Interviewer: The site on this thioredoxin-like protein from Devosiaceae features a loop tryptophan right beside a cysteine. The binder is an 88-residue helical miniprotein.

The target: MLRYSTLAFALLTLPIGASAQPTQVDLSTVRVENDRSETTRLDRLIGAKTILHLWATWCRPCREELPELEAFADAYGLEEQLVLVSIDTMSMINIDAFLDDLDVDLPTYRQVKGNVGTALTILGYPSTLVVDVNGAVLFRKQGAVDWGDPDQAAHLLELLSP

The starting binder: MLSEEEKREIKKLLKILFRLVKNFPEEKRAQFEQMLKLIYIIIETDFDEFQFENIIDMLEFMAEHAPDGEEFQFYVQRVLNIVKAKMQ

Here is the predicted structure of the unmutated complex.
Amino acid sequence: MLRYSTLAFALLTLPIGASAQPTQVDLSTVRVENDRSETTRLDRLIGAKTILHLWATWCRPCREELPELEAFADAYGLEEQLVLVSIDTMSMINIDAFLDDLDVDLPTYRQVKGNVGTALTILGYPSTLVVDVNGAVLFRKQGAVDWGDPDQAAHLLELLSP
Amino acid sequence: MLSEEEKREIKKLLKILFRLVKNFPEEKRAQFEQMLKLIYIIIETDFDEFQFENIIDMLEFMAEHAPDGEEFQFYVQRVLNIVKAKMQ
């Protein structure tokens, strides 16, 4: 009697280039400027867990989203865990004036050296990540986040927990 | 999705726009060059509908905020026409 040992060969299809969104990033290649003309490496702004939000003044969904992001940060006391970075080349004075015109009171950085899109493998804005101090990516969303959705808020709060 | 012919046409128009932007005041020049570079990079990739909308946003922003210039507006509008025709 013939016995077959069936080795279930799980044919792992190799990830095709669609896995171009890495789960580990190096933010030390990017320098950012705050509203006091102080520059630092972006990785130095990442706490234990940080919401990293990338935007641009030309980006219509970014402009529509920012008031909701402000309300979210205020509602949960997350101002110190939220880092906004504009990819704009205009001065911080002009970026801040732009936010004032939107009636948005969120502090932002702007990139001044390196390319945050390259560092994060992002070609579109807005983009939101949750990263830890080691550069691990815990959450990534291209396009606007629904900051008012309770399920989304609960998920982000869980990721930000120690 | 842009055809290879449409991509070549857009790159040609972007080169013209890059030359025209050189005459802009420095802050506007830097801002517009950044957007033109990003558009160029996006069309070189296998971009999706989200990035396509970002291209339109950048082109419309440049059309609205450019210093006076009929020539710049003409070429921005030509790129917009190509891209919007694909957006169904």
């Amino acid at each position: 009697m013939l016995r077959y040992s069936t080795l279930a060969f799980a044919l792992l299809t190799l990830p095709i280039g669609a896995s171009a969104q890495p789960t580990q990033v190096d933010l030390s290649t990017v320098r950012v400027e705050n509203d006091r003309s102080e520059t630092t490496r972006l990785d130095r702004l990442i706490g234990a867990k940080t919401i990293l939000h990338l935007w641009a003044t030309w980006c219509r969904p970014c402009r529509e989203e920012l008031p909701e992001l402000e309300a979210f940060a205020d509602a949960y006391g997350l101002e110190e865990q939220l880092v906004l970075v504009s990819i704009d080349t205009m001065s911080m004075i002009n970026i801040d004036a732009f936010l004032d015109d939107l009636d948005v009171d969120l502090p932002t950085y702007r990139q001044v050296k390196g390319n945050v899109g390259t560092a994060l493998t992002i070609l579109g804005y807005p983009s939101t990540l949750v990263v830890d101090v080691n550069g691990a990516v815990l959450f990534r969303k291209q396009g606007a986040v629904d900051w008012g959705d309770p399920d989304q808020a609960a998920h982000l709060l869980e990721l930000l927990s120690p | 999705m842009l055809s290879e012919e449409e991509k070549r046409e857009i790159k040609k128009l972007l080169k013209i726009l890059f030359r025209l932007v050189k005459n802009f005041p420095e802050e506007k020049r830097a801002q517009f060059e950044q957007m033109l570079k990003l558009i160029y990079i996006i069309i070189e990739t296998d971009f999706d509908e989200f990035q396509f909308e970002n291209i339109i946003d950048m082109l419309e922003f440049m059309a609205e905020h450019a210093p006076d210039g009929e020539e710049f507006q003409f070429y921005v509008q030509r790129v917009l026409n190509i891209v919007k025709a694909k957006m169904q």

How do they meet?

Designer: Every structure and outcome here is a model's prediction, not a measurement. The binder's M35, L38, N54, D57, M58 and F61 gather around that tryptophan, the target's W58. The binder's second helix also follows the target's I87 to M90, while its third reaches target R60 and the loop from L123 to P126.

Interviewer: With the start as the working design, what do the binder mutations Q31K and T45R do?

Designer: Predicted affinity is lower. K31 keeps its backbone hydrogen bond to the target's T89, adding a bond to T57 and a salt bridge with D88. R45 rests on target L123, as threonine did. The contacts don't explain the loss.

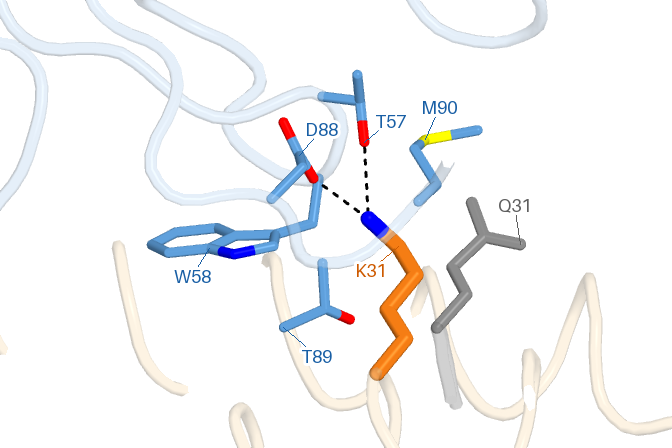
Q31K near target T57, D88 and T89, with the old side chain gray, the new one orange and target residues blue. The close-ups each come from a single predicted structure, whose polar contacts are dashed; the text goes by what most predictions agree on, which may be fewer bonds.

Interviewer: And A30N with N54M?

Designer: Predicted affinity is about unchanged. N30 sits closer against the target's T89. Position 54 trades contact with target W58 and a hydrogen bond to the Y125 backbone for contact with G124. That bond seems dispensable here, unless the mutations offset each other.

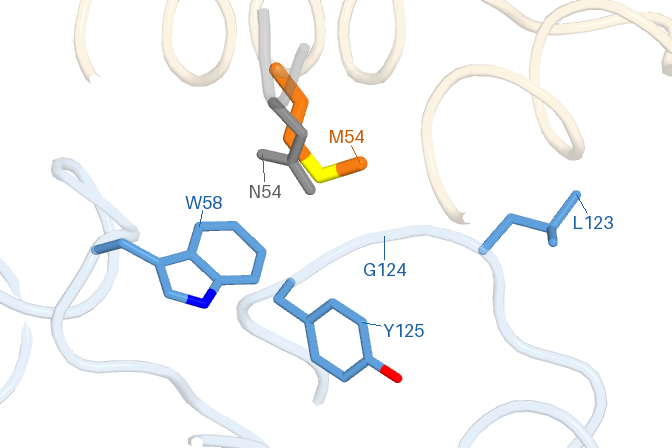
N54M among target W58, G124 and Y125.

Interviewer: What about F50W and F61L?

Designer: That variant comes out far behind in the prediction. W50 still covers the target's G124, Y125, Q142 and G143 but loses P126. L61 still meets target W58, without a ring to offer. Either altered shape could be responsible.

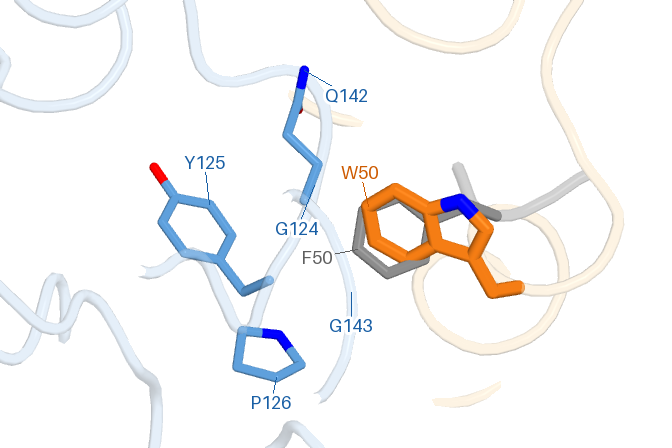
F50W beside target G124 to P126, Q142 and G143.

Interviewer: Suppose F61Y is paired with N81D.

Designer: The prediction is level. Tyrosine lies against the target's W58 as phenylalanine did, suggesting room for a hydroxyl. Binder position 81 has no lasting target contact either way.

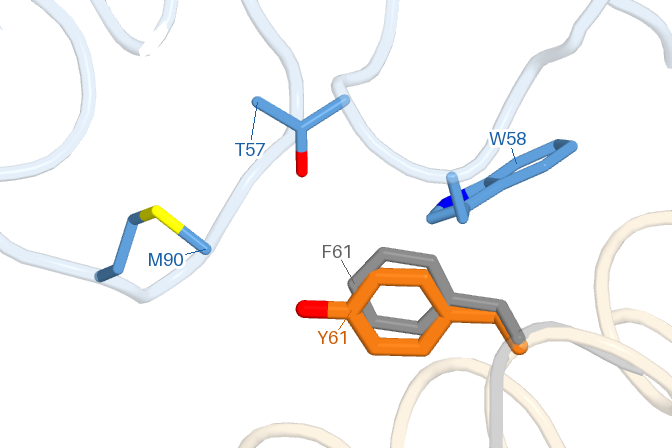
F61Y near target T57 and W58.

Interviewer: How do E27L and Q31F fare?

Designer: The variant is less likely to bind, by the model. L27 gives up contact with the target's M90 and a hydrogen bond to N94. F31 spreads over target W58, D88 and M90, but a greasy ring may be a poor neighbor for that aspartate.

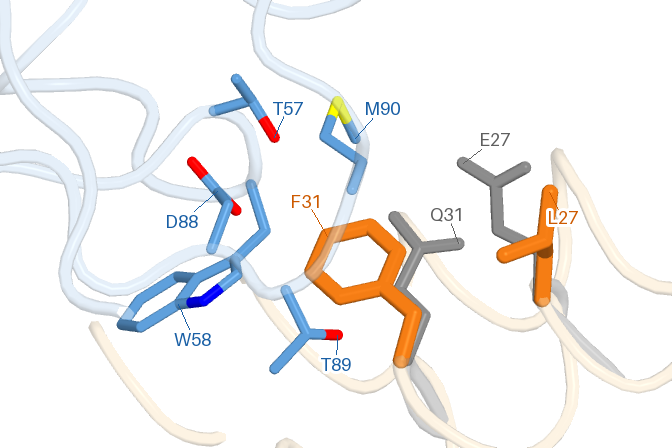
Q31F and E27L near target W58, D88 and M90, with the old binder laid onto the new pose.

Interviewer: Then E27A with F50E?

Designer: The pair is expected to hurt. A27 loses the target's M90 and N94, and E50 only grazes the patch around Y125 and Q142 that phenylalanine covered. Replacing a broad nonpolar face with a charge is a plausible cost.

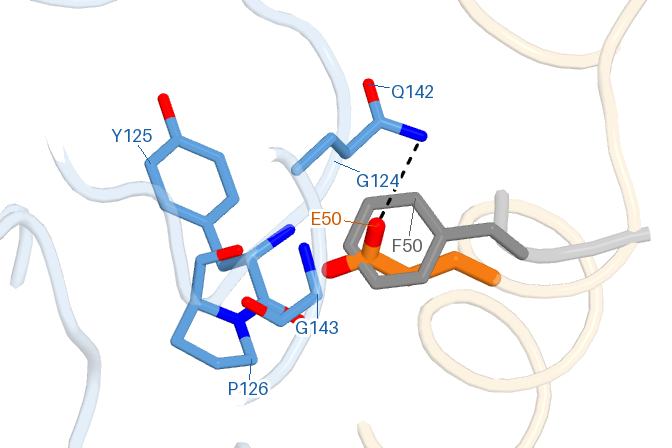
F50E near target Y125, P126, Q142 and G143.

Interviewer: What follows from Q34F and I42T?

Designer: They come out behind in the prediction. F34 leans on the target's I87 and T89 but cannot make glutamine's hydrogen bond to the I87 backbone, and binder E27 loses its bond to target N94. Position 42 only skims target L123 either way. The lost polar contacts may matter.

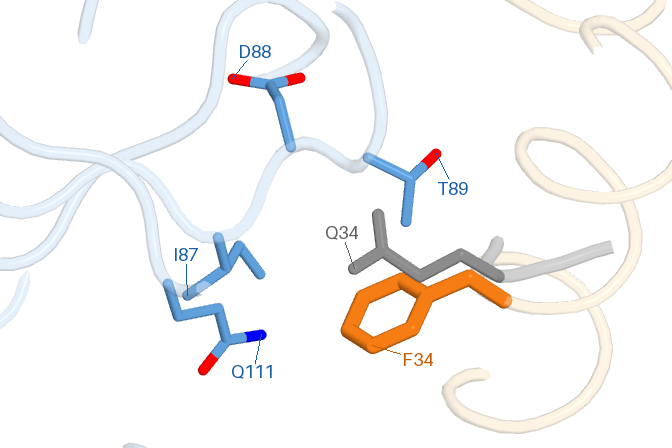
Q34F beside target I87 and T89.

Interviewer: And K28Q with Q34N?

Designer: Predicted affinity is higher, and this becomes the working design. The shorter N34 keeps the bond to the target's I87 backbone while easing off T89. Binder Q31 gains hydrogen bonds to target D88 and the T89 backbone, which may explain the gain. Position 28 has no stable target contact, and neither mutation can be credited alone.

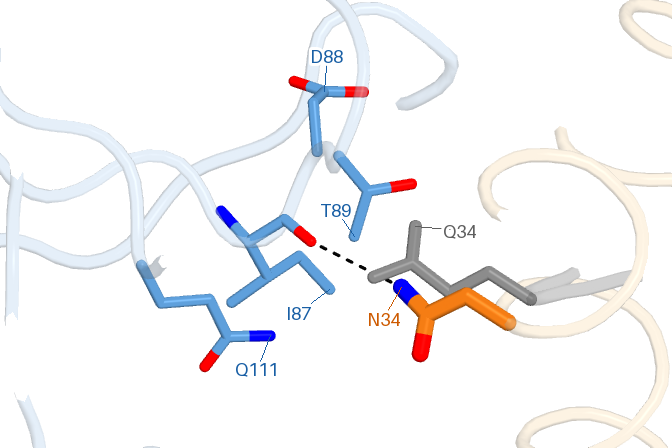
Q34N beside target I87, D88 and T89.

Interviewer: On that design, what do L38F and F61L do?

Designer: The variant is far less likely to bind, by the model, which finds no reliable placement for it. Binder L38 had touched the target's W58 and Y125, and F61 its T57, W58 and F98. Reshaping both neighbors of the tryptophan may spoil the fit.

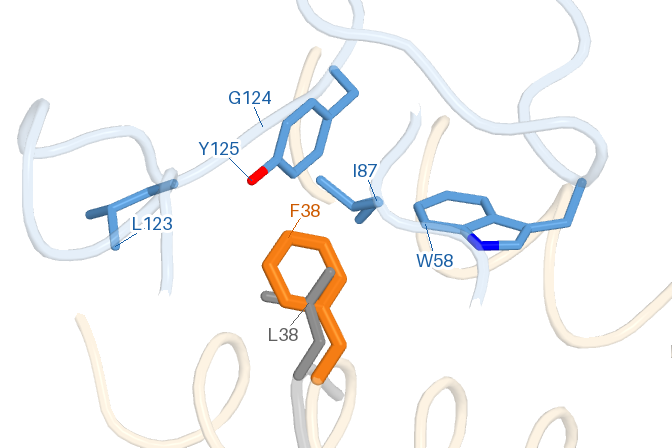
L38F near target W58 and Y125.

Interviewer: What about L38I and D57H?

Designer: Predicted affinity is much lower. Branched I38 leaves the target's W58 and Y125 and just brushes I87. H57 touches target W58, R60 and P61, but aspartate's salt bridge and backbone bond to R60 are gone. Either loss could be costly.

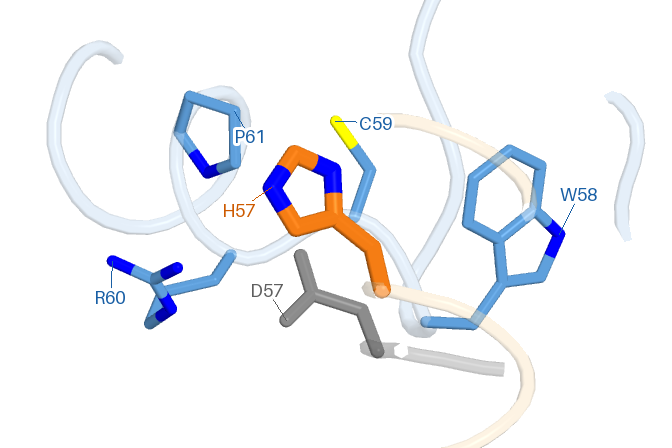
D57H beside target W58, R60 and P61.

Interviewer: And D57H with N54W?

Designer: That is expected to hurt badly, and the model cannot settle on a pose. Both original residues touched the target's W58, with N54 bonding to the Y125 backbone and D57 pairing with R60. Added bulk and lost charge are both suspects.

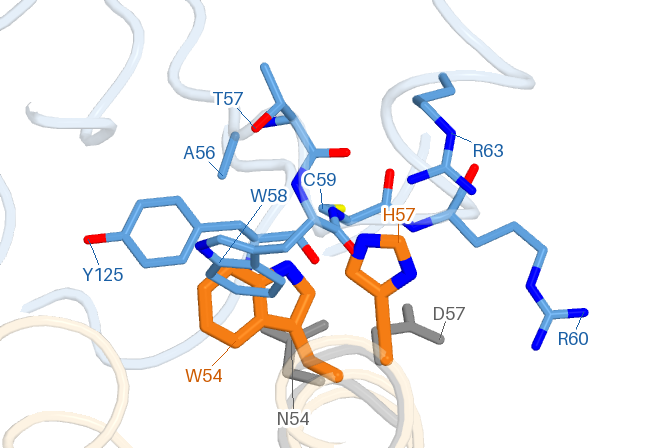
N54W and D57H near target W58, R60 and Y125, with the variant laid onto the earlier design's pose.

Interviewer: How about Q51L with V79A?

Designer: This comes out ahead in the prediction, and both mutations join the working design. Position 51 still meets the target's L123, now leucine against leucine, plausibly a better hydrophobic match, although binder T45 slips off L123 and F50 off P126. Position 79 lies away from the interface but could contribute indirectly.

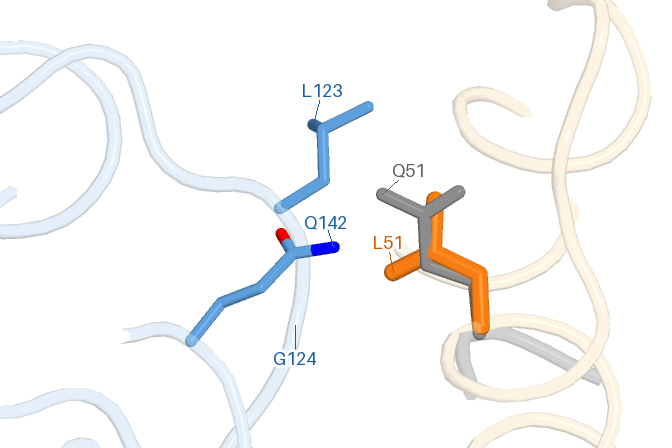
Q51L beside target L123.

Interviewer: What happens with E27Y and N34Q?

Designer: Predicted affinity hardly moves. Y27 drops the target's M90 and the hydrogen bonds to S91 and N94. Q34 bonds to the target's I87 backbone, whereas N34 in the working design only grazes T89. Those changes may cancel, or both may matter little.

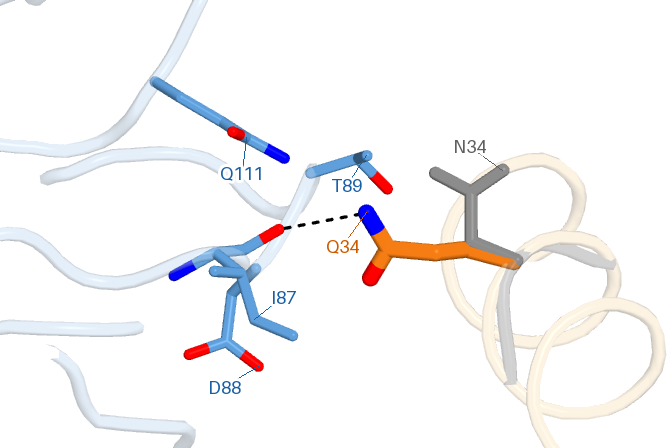
N34Q near target I87 and T89, with the old binder laid onto the new pose.

Interviewer: And Q31E with L51A?

Designer: They are expected to hurt. E31 keeps its bonds to the target's T89 but sets a negative charge beside D88, where glutamine made a hydrogen bond. A51 still touches target L123, with less surface. Repulsion and thinner packing are both plausible causes.

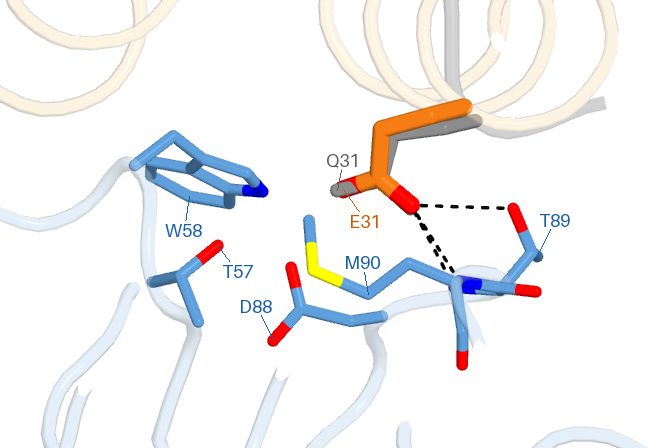
Q31E near target D88, T89 and M90.

Interviewer: What do E70P and R78K change?

Designer: The variant is about as likely to bind, by the model. Both positions are in the binder's fourth helix, with no sustained target contact before or after.

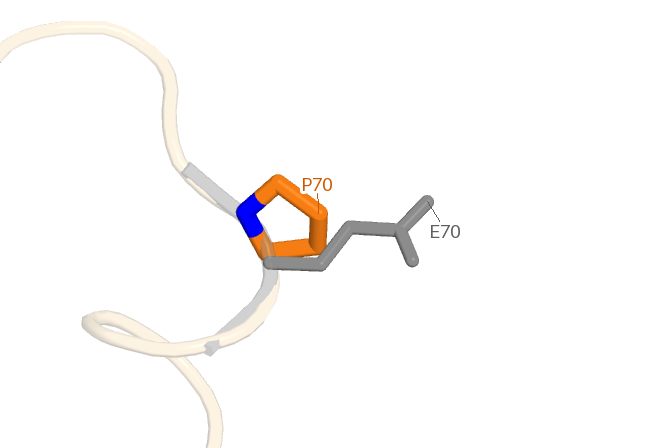
E70P, with no target residue close enough to draw.

Interviewer: Consider D48Y with F61M.

Designer: Predicted affinity is far lower. M61 keeps the target's W58 but loses T57, and binder F50 pulls away from target G124, Y125 and Q142. Position 48, in a binder loop, stays off the target. Losing the ring at 61 may unsettle the interface, though Y48 could also disturb the loop.

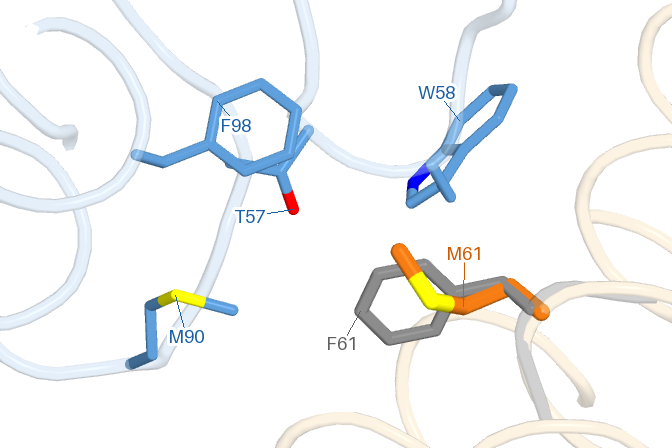
F61M near target T57 and W58.

Interviewer: And N34Q alongside M87V?

Designer: Neither design comes out ahead in the prediction. Q34 bonds to the target's I87 backbone and rests against T89, while binder position 87 stays clear of the target. Either amide seems acceptable at 34, which cautions against crediting the earlier gain to Q34N alone.

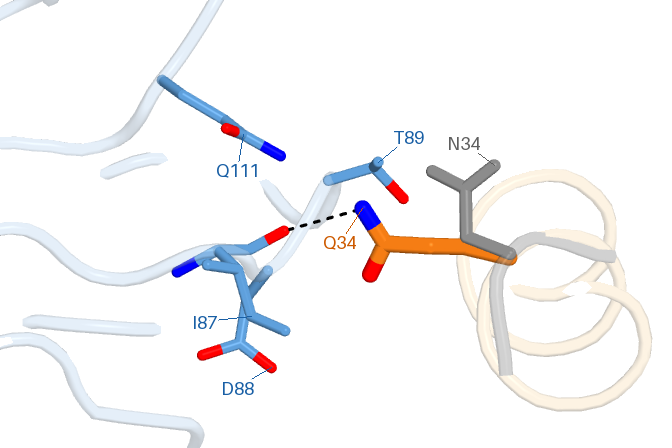
N34Q beside target I87 and T89.

Interviewer: What about E27S with F61Y?

Designer: They are expected neither to help nor to hurt. S27 loses the target's M90, S91 and N94, again suggesting those contacts are optional. Y61 loses target T57 but keeps a ring against W58.

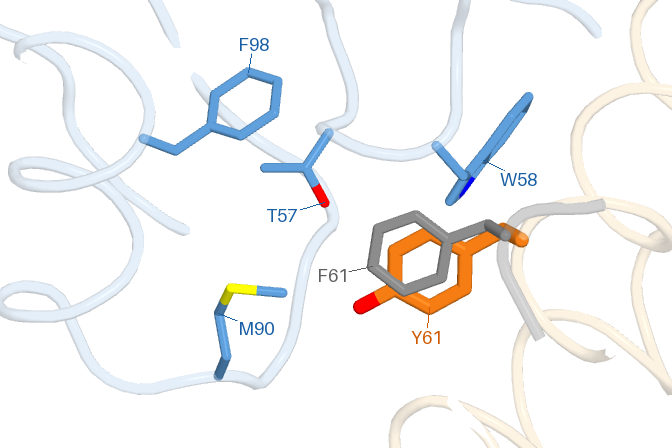
F61Y near target T57, W58 and F98.

Interviewer: Which design is best overall?

Designer: The working design carrying K28Q, Q34N, Q51L and V79A. Its predicted affinity is higher than the start's, and its interface is modelled with confidence.

Its sequence: MLSEEEKREIKKLLKILFRLVKNFPEEQRAQFENMLKLIYIIIETDFDEFLFENIIDMLEFMAEHAPDGEEFQFYVQRALNIVKAKMQ

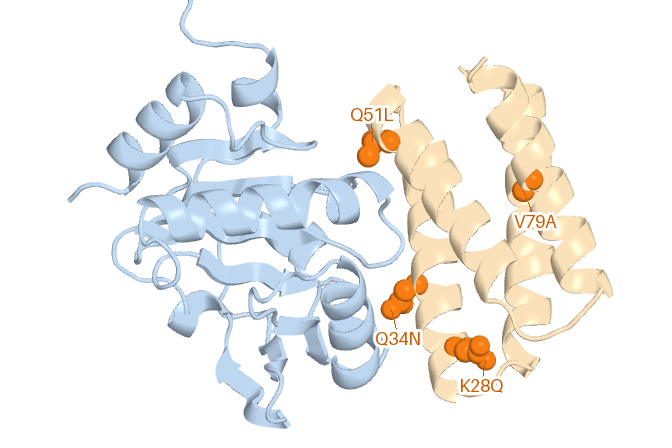
The final complex, with the target pale blue, the binder pale orange and side chains that differ from the start as orange spheres.

Interviewer: So what does this target want from a binder?

Designer: The predictions favor enclosing the target's W58 with binder M35, L38, M58 and an aromatic ring at 61, either phenylalanine or tyrosine. They favor binder F50 across the target's G124, Y125, Q142 and G143, and L51 against its L123. Binder D57 and E60 supply negative charge for target R60. Along the target's I87 to T89, neutral amides are preferred: glutamine at binder 31, and asparagine or glutamine at 34. Binder position 27 looks tolerant, and 54 accepts asparagine or methionine.

Since the mutations come in pairs, the warnings are inferences. The predictions disfavor leucine or methionine at binder 61, phenylalanine or isoleucine at 38, histidine at 57, tryptophan at 50 or 54, glutamate at 50, a charge at 31, and phenylalanine at 31 or 34.